User: A lone tryptophan sits among the strands at this site on the DUF4442 domain-containing protein from an unclassified Lysobacter. I have a minibinder of 89 residues to set against it.

Target: MKKKDPSVFRARMTSRWKVGLFFSYKMPLAFFAGLRITRLDAQQCTVTVPHGWRSTNPFKSTYFAAQSMAAELSTGAMLLAELDALPLKTGMLVKHLSADFGKRAIDIAAFTCTEGAKITAAVEEAVQTGAPVLVDLESVGVMPDGTEVSRFKFTWSVIAKQ

Starting binder: DDDFFDAFFEAFRLFDELAQALSSGDLTAEEVSELASEFLRTAFDRFGDDSDARFLTTTFLAAALEHFTGDGNFSIDIDLDNVSFKLRR

The two are predicted to dock like this:
Amino acid sequence: MKKKDPSVFRARMTSRWKVGLFFSYKMPLAFFAGLRITRLDAQQCTVTVPHGWRSTNPFKSTYFAAQSMAAELSTGAMLLAELDALPLKTGMLVKHLSADFGKRAIDIAAFTCTEGAKITAAVEEAVQTGAPVLVDLESVGVMPDGTEVSRFKFTWSVIAKQ
Amino acid sequence: DDDFFDAFFEAFRLFDELAQALSSGDLTAEEVSELASEFLRTAFDRFGDDSDARFLTTTFLAAALEHFTGDGNFSIDIDLDNVSFKLRR
Repeated sequence: MKKKDPSVFRARMTSRWKVGLFFSYKMPLAFFAGLRITRLDAQQCTVTVPHGWRSTNPFKSTYFAAQSMAAELSTGAMLLAELDALPLKTGMLVKHLSADFGKRAIDIAAFTCTEGAKITAAVEEAVQTGAPVLVDLESVGVMPDGTEVSRFKFTWSVIAKQ
Repeated sequence: DDDFFDAFFEAFRLFDELAQALSSGDLTAEEVSELASEFLRTAFDRFGDDSDARFLTTTFLAAALEHFTGDGNFSIDIDLDNVSFKLRR
């Protein structure tokens, strides 16, 4: 069976107009919060959370919920790009997450996962076995001054079946 | 559609109760964890394995914690298979 090129999906998800349409139908809270995918390739994904009226709480700190959505997306977008390219029935869902919230987010925060190689290996295993595969991914949120605001760990379950 | 709205309003009702309990300021991390776990169990009993419902539920839980933990310096752990939440300060 012939695999599509994931780069088409990745380009679509970094387009502000096309990702806005996707968020408005599938993830309306992410759209409201102003999340943007600023990098999406086979190795890394970065999702930003603006620091403005739609994304901040009364204490002028970015909502933990907005950070969580950005972190989840920074891991899930890479996984989705790989699965969308397959000519198979696929599924993905979070089984477990943990987060450390260390500092207030008082500026735009960038959530980056750099573990694309683990995602590729997990997808290959899921295709090979037809069984669920667990993959642990980390996303780190950082402000422009280098301050780490939070750190997320996700366990994703991946399946690809004929 | 009706199932989505029913679930959404149920989550809001539980969110209000959780937010009120958290606003008291007297809860221990264990009490917060128990309330949050009860919220997750109620939502998951209603929604099952629907990924949109899980995302919505997790989002509302994070919003409820804003009143308790606005300064940071805390950790959370959410097990979606066993439907449990743990907060650590």

How do they meet?

Expert: All structures and binding effects here are computed predictions, not measurements. The binder's first strand pairs with the target strand running from K95 to F101, while its third helix rests against target F64, A65, M69 and E72.

User: Claim: T to V at position 59 with E to Q at position 66 makes a better binder. Agree or disagree?

Expert: Disagree; predicted binding is about equal. In the third helix, V59 gains packing against target A65 and S68. Q66 still touches target F64 but loses the hydrogen bonds to its backbone and to target N57. The pose shifts, and the start remains the running best.

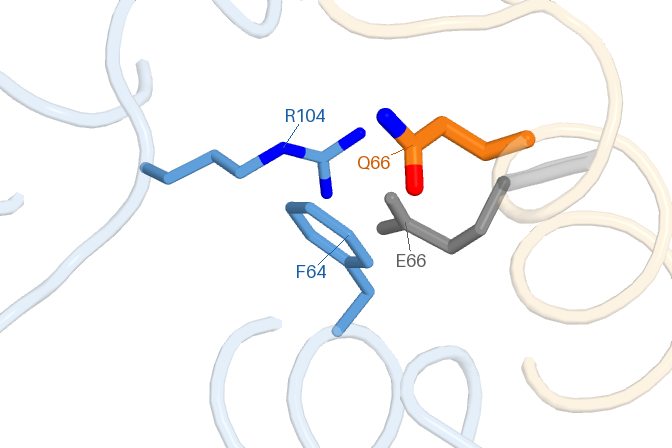
E to Q at position 66 near target F64 and R104, old binder overlaid on the new pose, with the old side chain gray, the new orange and target residues blue. Each close-up shows one of several predicted models, with close polar atoms joined by dashes; the text counts only contacts that most of the models share.

User: Should I prioritize S to Q at position 51?

Expert: Yes; predicted binding rises greatly. Serine makes no lasting contact from this third-helix position. Glutamine hydrogen-bonds to target E72 and the V94 backbone, and lies against target L93, V94 and the tryptophan, W156. Its extra length probably brings a polar group within reach. This becomes the running best.

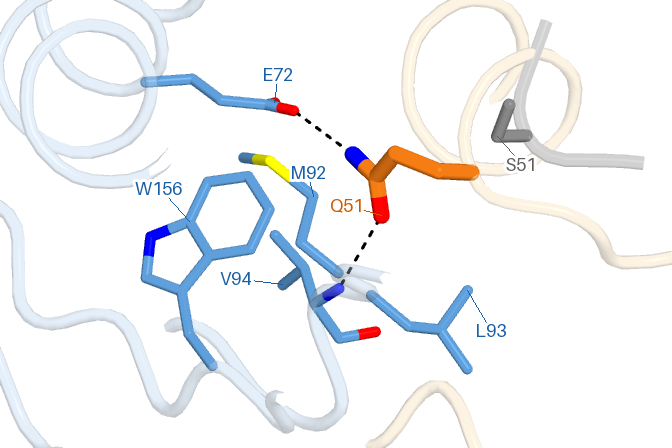
S to Q at position 51, with target E72, L93, V94 and W156.

User: Does I to M at position 78 with L to K at position 80 weaken or strengthen binding?

Expert: It weakens predicted binding sharply. The original residues pair with the target backbone and cover target V94, K95 and L97. The variant cannot be placed reliably, so disrupted hydrophobic packing is only a guess.

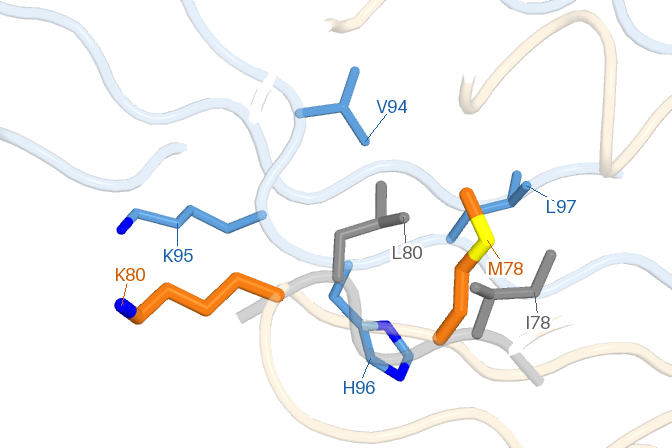
I to M at position 78 and L to K at position 80, with target V94 through L97.

User: How does R to M at position 54 change affinity?

Expert: It probably lowers it greatly. From the third helix, arginine touches target L93 and hydrogen-bonds to the V94 backbone. Methionine cannot donate that bond and holds no contact. Binder Q51 loses its hydrogen bonds too.

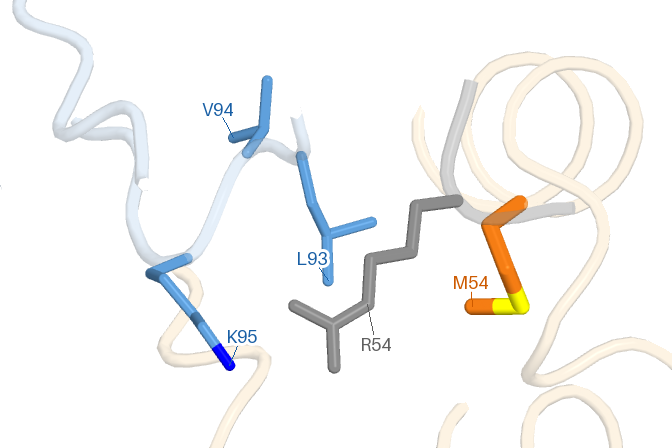
R to M at position 54, with target L93, V94 and K95.

User: Report the expected outcome of R to M at position 54 with N to F at position 73.

Expert: Binding is likely much impaired. Loop residue 73 trades a backbone bond with target F101 for packing against target G102 and K103. M54 again disengages, which may suffice to explain the drop.

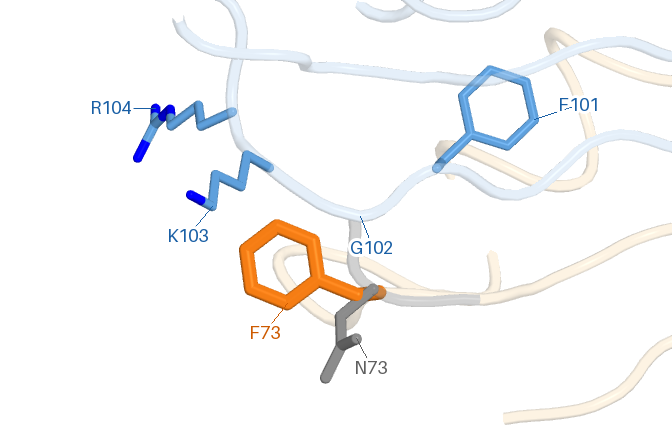
N to F at position 73, with target F101, G102 and K103.

User: Claim: E to Q at position 66 with I to V at position 76 beats the running best. Agree?

Expert: Disagree; modelled binding is far worse. Q66 loses its hydrogen bonds, and the smaller V76 keeps strand pairing but stops packing against target A99 and F101. The pose shifts, and binder Q51's bonds disappear.

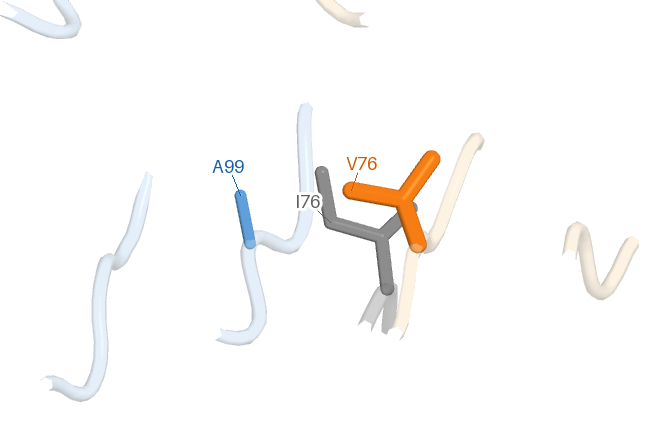
I to V at position 76 beside target A99, old binder overlaid on the new pose.

User: Should I prioritize A to G at position 63 with D to E at position 77?

Expert: No; predicted binding falls steeply. Either acid at 77 hydrogen-bonds to target H96, and position 63 only grazes the target before and after. Yet the binder shifts and loses its Q51 bonds. Glycine may loosen the helix, but neither replacement is tested alone.

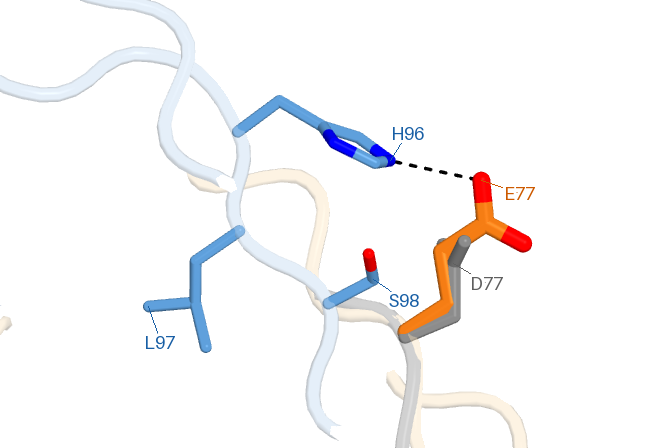
D to E at position 77, with target H96, L97 and S98.

User: Does F to Y at position 4 with D to I at position 81 weaken or strengthen binding?

Expert: It weakens it greatly in the prediction. Position 4, in the first helix, lets go of target P28. In the loop, uncharged I81 touches target K95 but cannot keep aspartate's salt bridge. Binder Q51 also loses its bond to target E72.

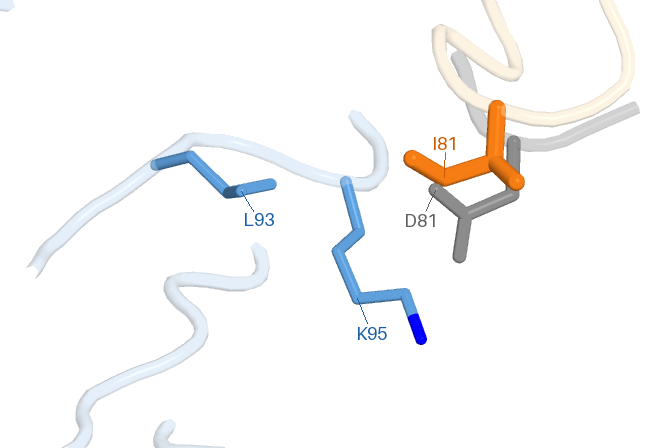
D to I at position 81, with target L93 and K95.

User: How does D to P at position 77 change affinity?

Expert: It probably lowers it drastically. Aspartate hydrogen-bonds to target H96, whereas the variant finds no dependable placement. Proline lacks a backbone amide hydrogen and restricts the chain, so it plausibly distorts the pairing strand.

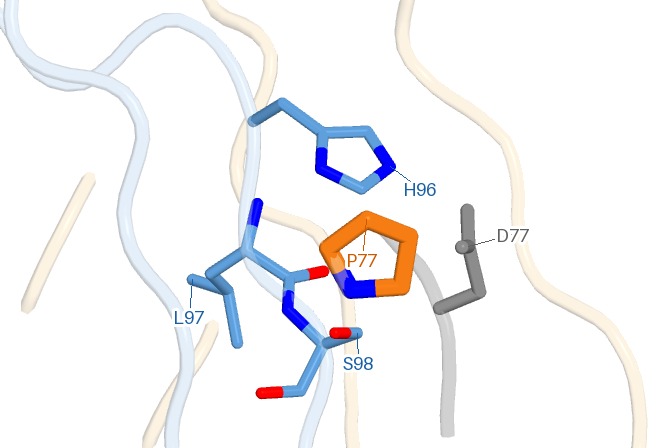
D to P at position 77 near target H96 through S98, variant overlaid on the earlier pose.

User: Report the expected outcome of F to Y at position 74 with I to L at position 76.

Expert: Binding is likely far poorer. The original strand residues nestle against target F64, A99 and F101. An added hydroxyl or altered branching may fit this nonpolar patch badly, but the pose is too uncertain to tell.

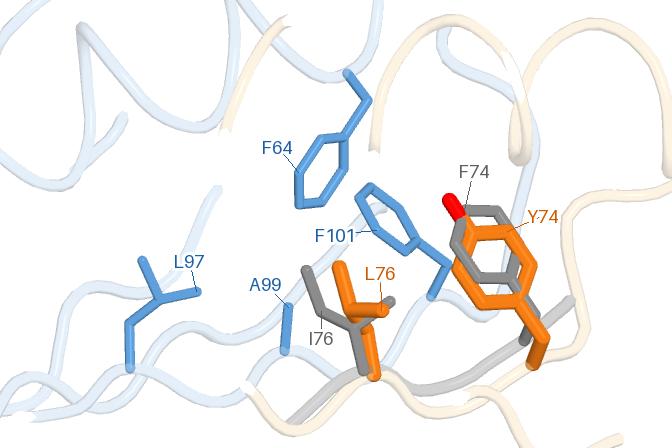
F to Y at position 74 and I to L at position 76, with target F64, A99 and F101.

User: Claim: T to V at position 59 with A to L at position 62 improves on the running best. Agree?

Expert: Disagree; it is predicted to bind worse. V59 touches target L29 as well as M69, but L62 keeps only target A65, losing F64. Binder Q51's bonds go too. Branched leucine may sit awkwardly here.

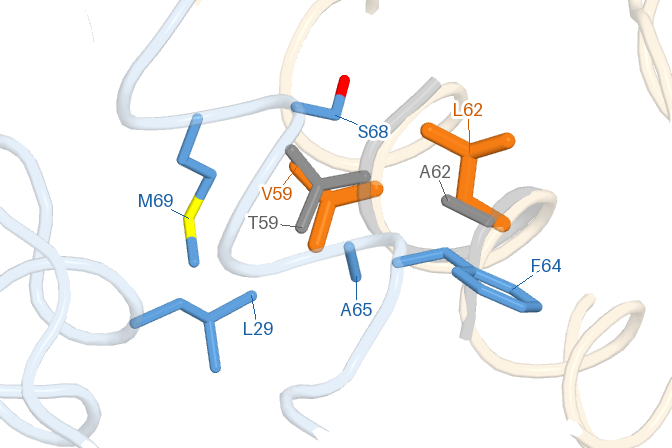
T to V at position 59 and A to L at position 62, with target L29, F64, A65 and M69.

User: Should I prioritize F to M at position 4 with N to V at position 73?

Expert: No; expected binding falls. M4 loses the ring's contact with target P28, and V73 loses the backbone bond to target F101. Either loss could contribute.

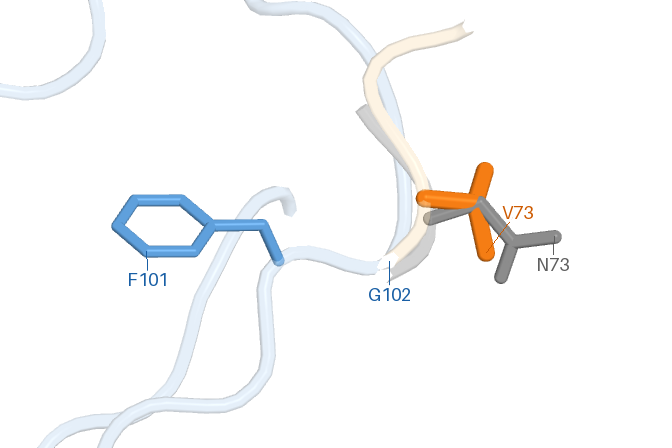
N to V at position 73, with target F101 and G102.

User: Does A to M at position 62 with N to I at position 73 weaken or strengthen binding?

Expert: It strengthens predicted binding. Alanine touches target F64 and A65; methionine also reaches target S68 and F101. I73 gives up the backbone bond and merely brushes the target. A flexible, unbranched chain filling space beside the aromatic rings is a plausible cause, though neither replacement is isolated. Both carry forward in the new running best.

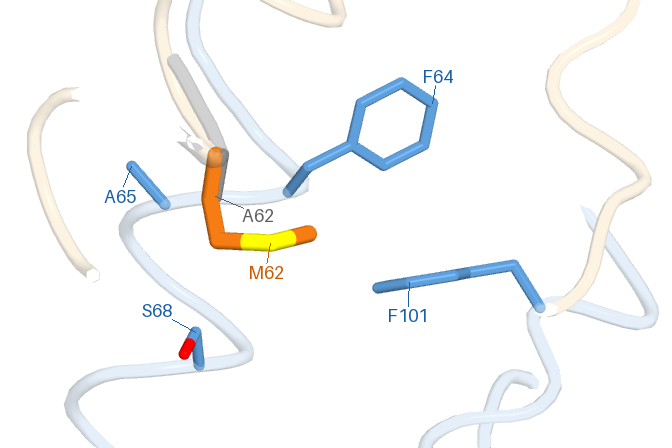
A to M at position 62, with target F64, A65, S68 and F101.

User: How does F to E at position 12 with E to Q at position 66 change affinity?

Expert: It probably leaves it about unchanged. In the first helix, F12 skims target F59, whereas E12 forms a salt bridge with target K26. Q66 keeps the bond to target F64's backbone but loses that to Y63's. The pose shifts, and neither replacement is kept.

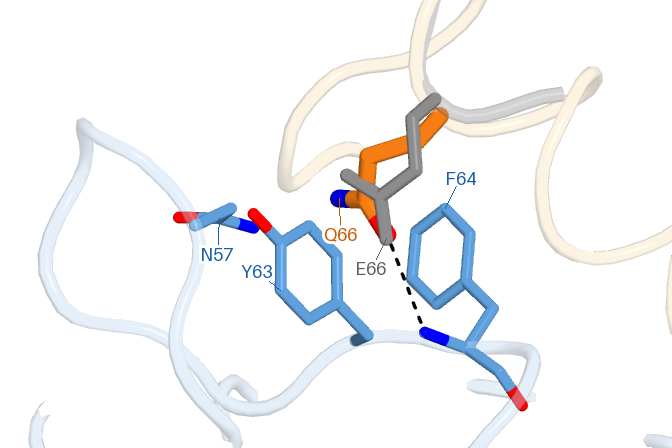
E to Q at position 66 near target N57, Y63 and F64, old binder overlaid on the new pose.

User: Report the expected outcome of D to M at position 16 with A to E at position 63.

Expert: Binding is likely much impaired. Position 16 makes no lasting contact either way. A63 rests against target T62, while E63 hydrogen-bonds to the target backbone at F64 and A65. Binder Q51, however, loses its bonds and its contact with target W156.

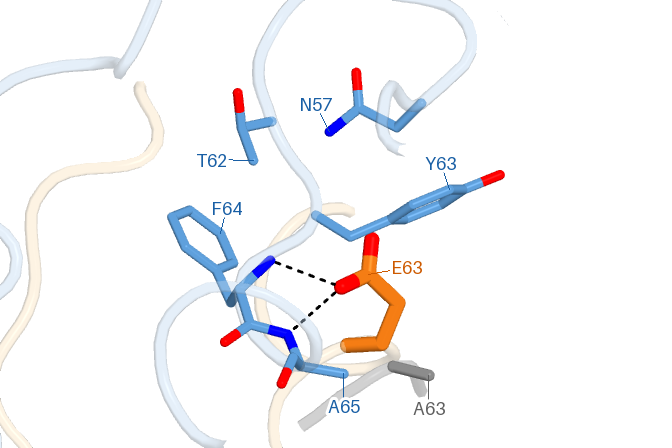
A to E at position 63, with target N57 and T62 through A65.

User: Claim: A to E at position 63 with I to V at position 76 binds better. Agree?

Expert: Disagree; computed binding is far worse. V76 preserves the contacts with target A99. E63 again gains backbone bonds while binder Q51 loses its own, suggesting that accommodating glutamate unseats the start of the helix.

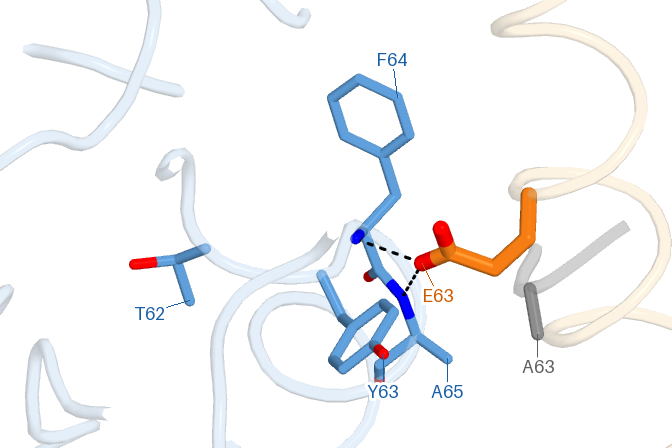
A to E at position 63, with target T62 through A65.

User: Should I prioritize G to M at position 72 with S to V at position 75?

Expert: No; predicted binding drops sharply. Loop residue 72 hardly meets the target either way. V75 touches target D100 but lacks the hydroxyl for serine's hydrogen bond, and binder Q51's bonds vanish. Losing glycine's flexibility might also matter.

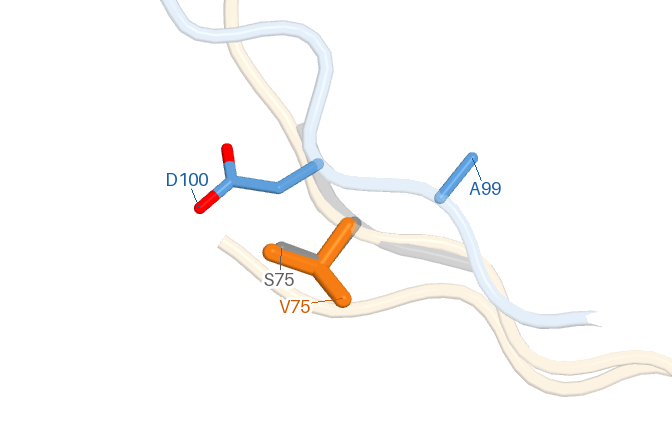
S to V at position 75, with target A99 and D100.

User: Does E to L at position 66 with I to L at position 73 weaken or strengthen binding?

Expert: It weakens modelled binding greatly. L73 settles against target G102, but L66 touches only target N57, losing the bonds to the target backbone at Y63 and F64. That backbone probably suits a polar partner better.

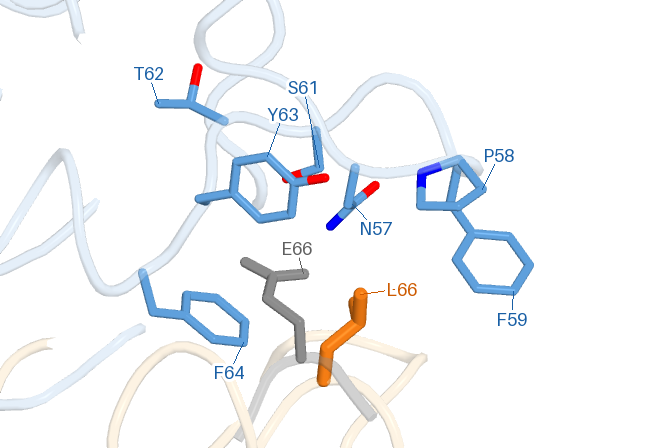
E to L at position 66, with target N57, S61, Y63 and F64.

User: Which design comes out best overall?

Expert: The one with S to Q at position 51, A to M at position 62 and N to I at position 73. It is predicted to bind far better than the start, with a confidently modelled interface.

Final binder: DDDFFDAFFEAFRLFDELAQALSSGDLTAEEVSELASEFLRTAFDRFGDDQDARFLTTTFLMAALEHFTGDGIFSIDIDLDNVSFKLRR

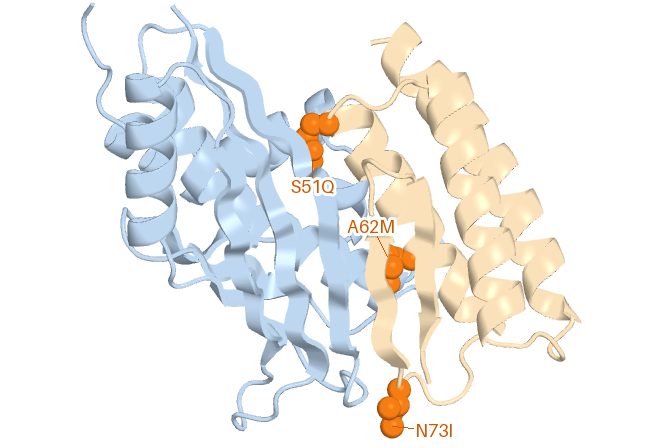
The final complex, target pale blue and binder pale orange, with side chains that differ from the start as orange spheres.

User: What does this target want from a binder?

Expert: The predictions favor glutamine at binder position 51, reaching target E72, V94 and W156, with arginine at 54 bonding to the same stretch of backbone. Single replacements support both, and many poorer variants lose the glutamine's bonds even when the changes lie far away.

Paired replacements more tentatively favor methionine at binder position 62, alanine at 63, a polar side chain at 66 and phenylalanine at 4. Along the binder's strand and following loop, the preferred design keeps hydrophobic F74, I76, I78 and L80, hydrogen-bonding S75, and acidic D81 facing target K95.

The predictions argue against proline in the strand, nonpolar replacements for these bonding side chains, and new contacts that come at the expense of binder Q51.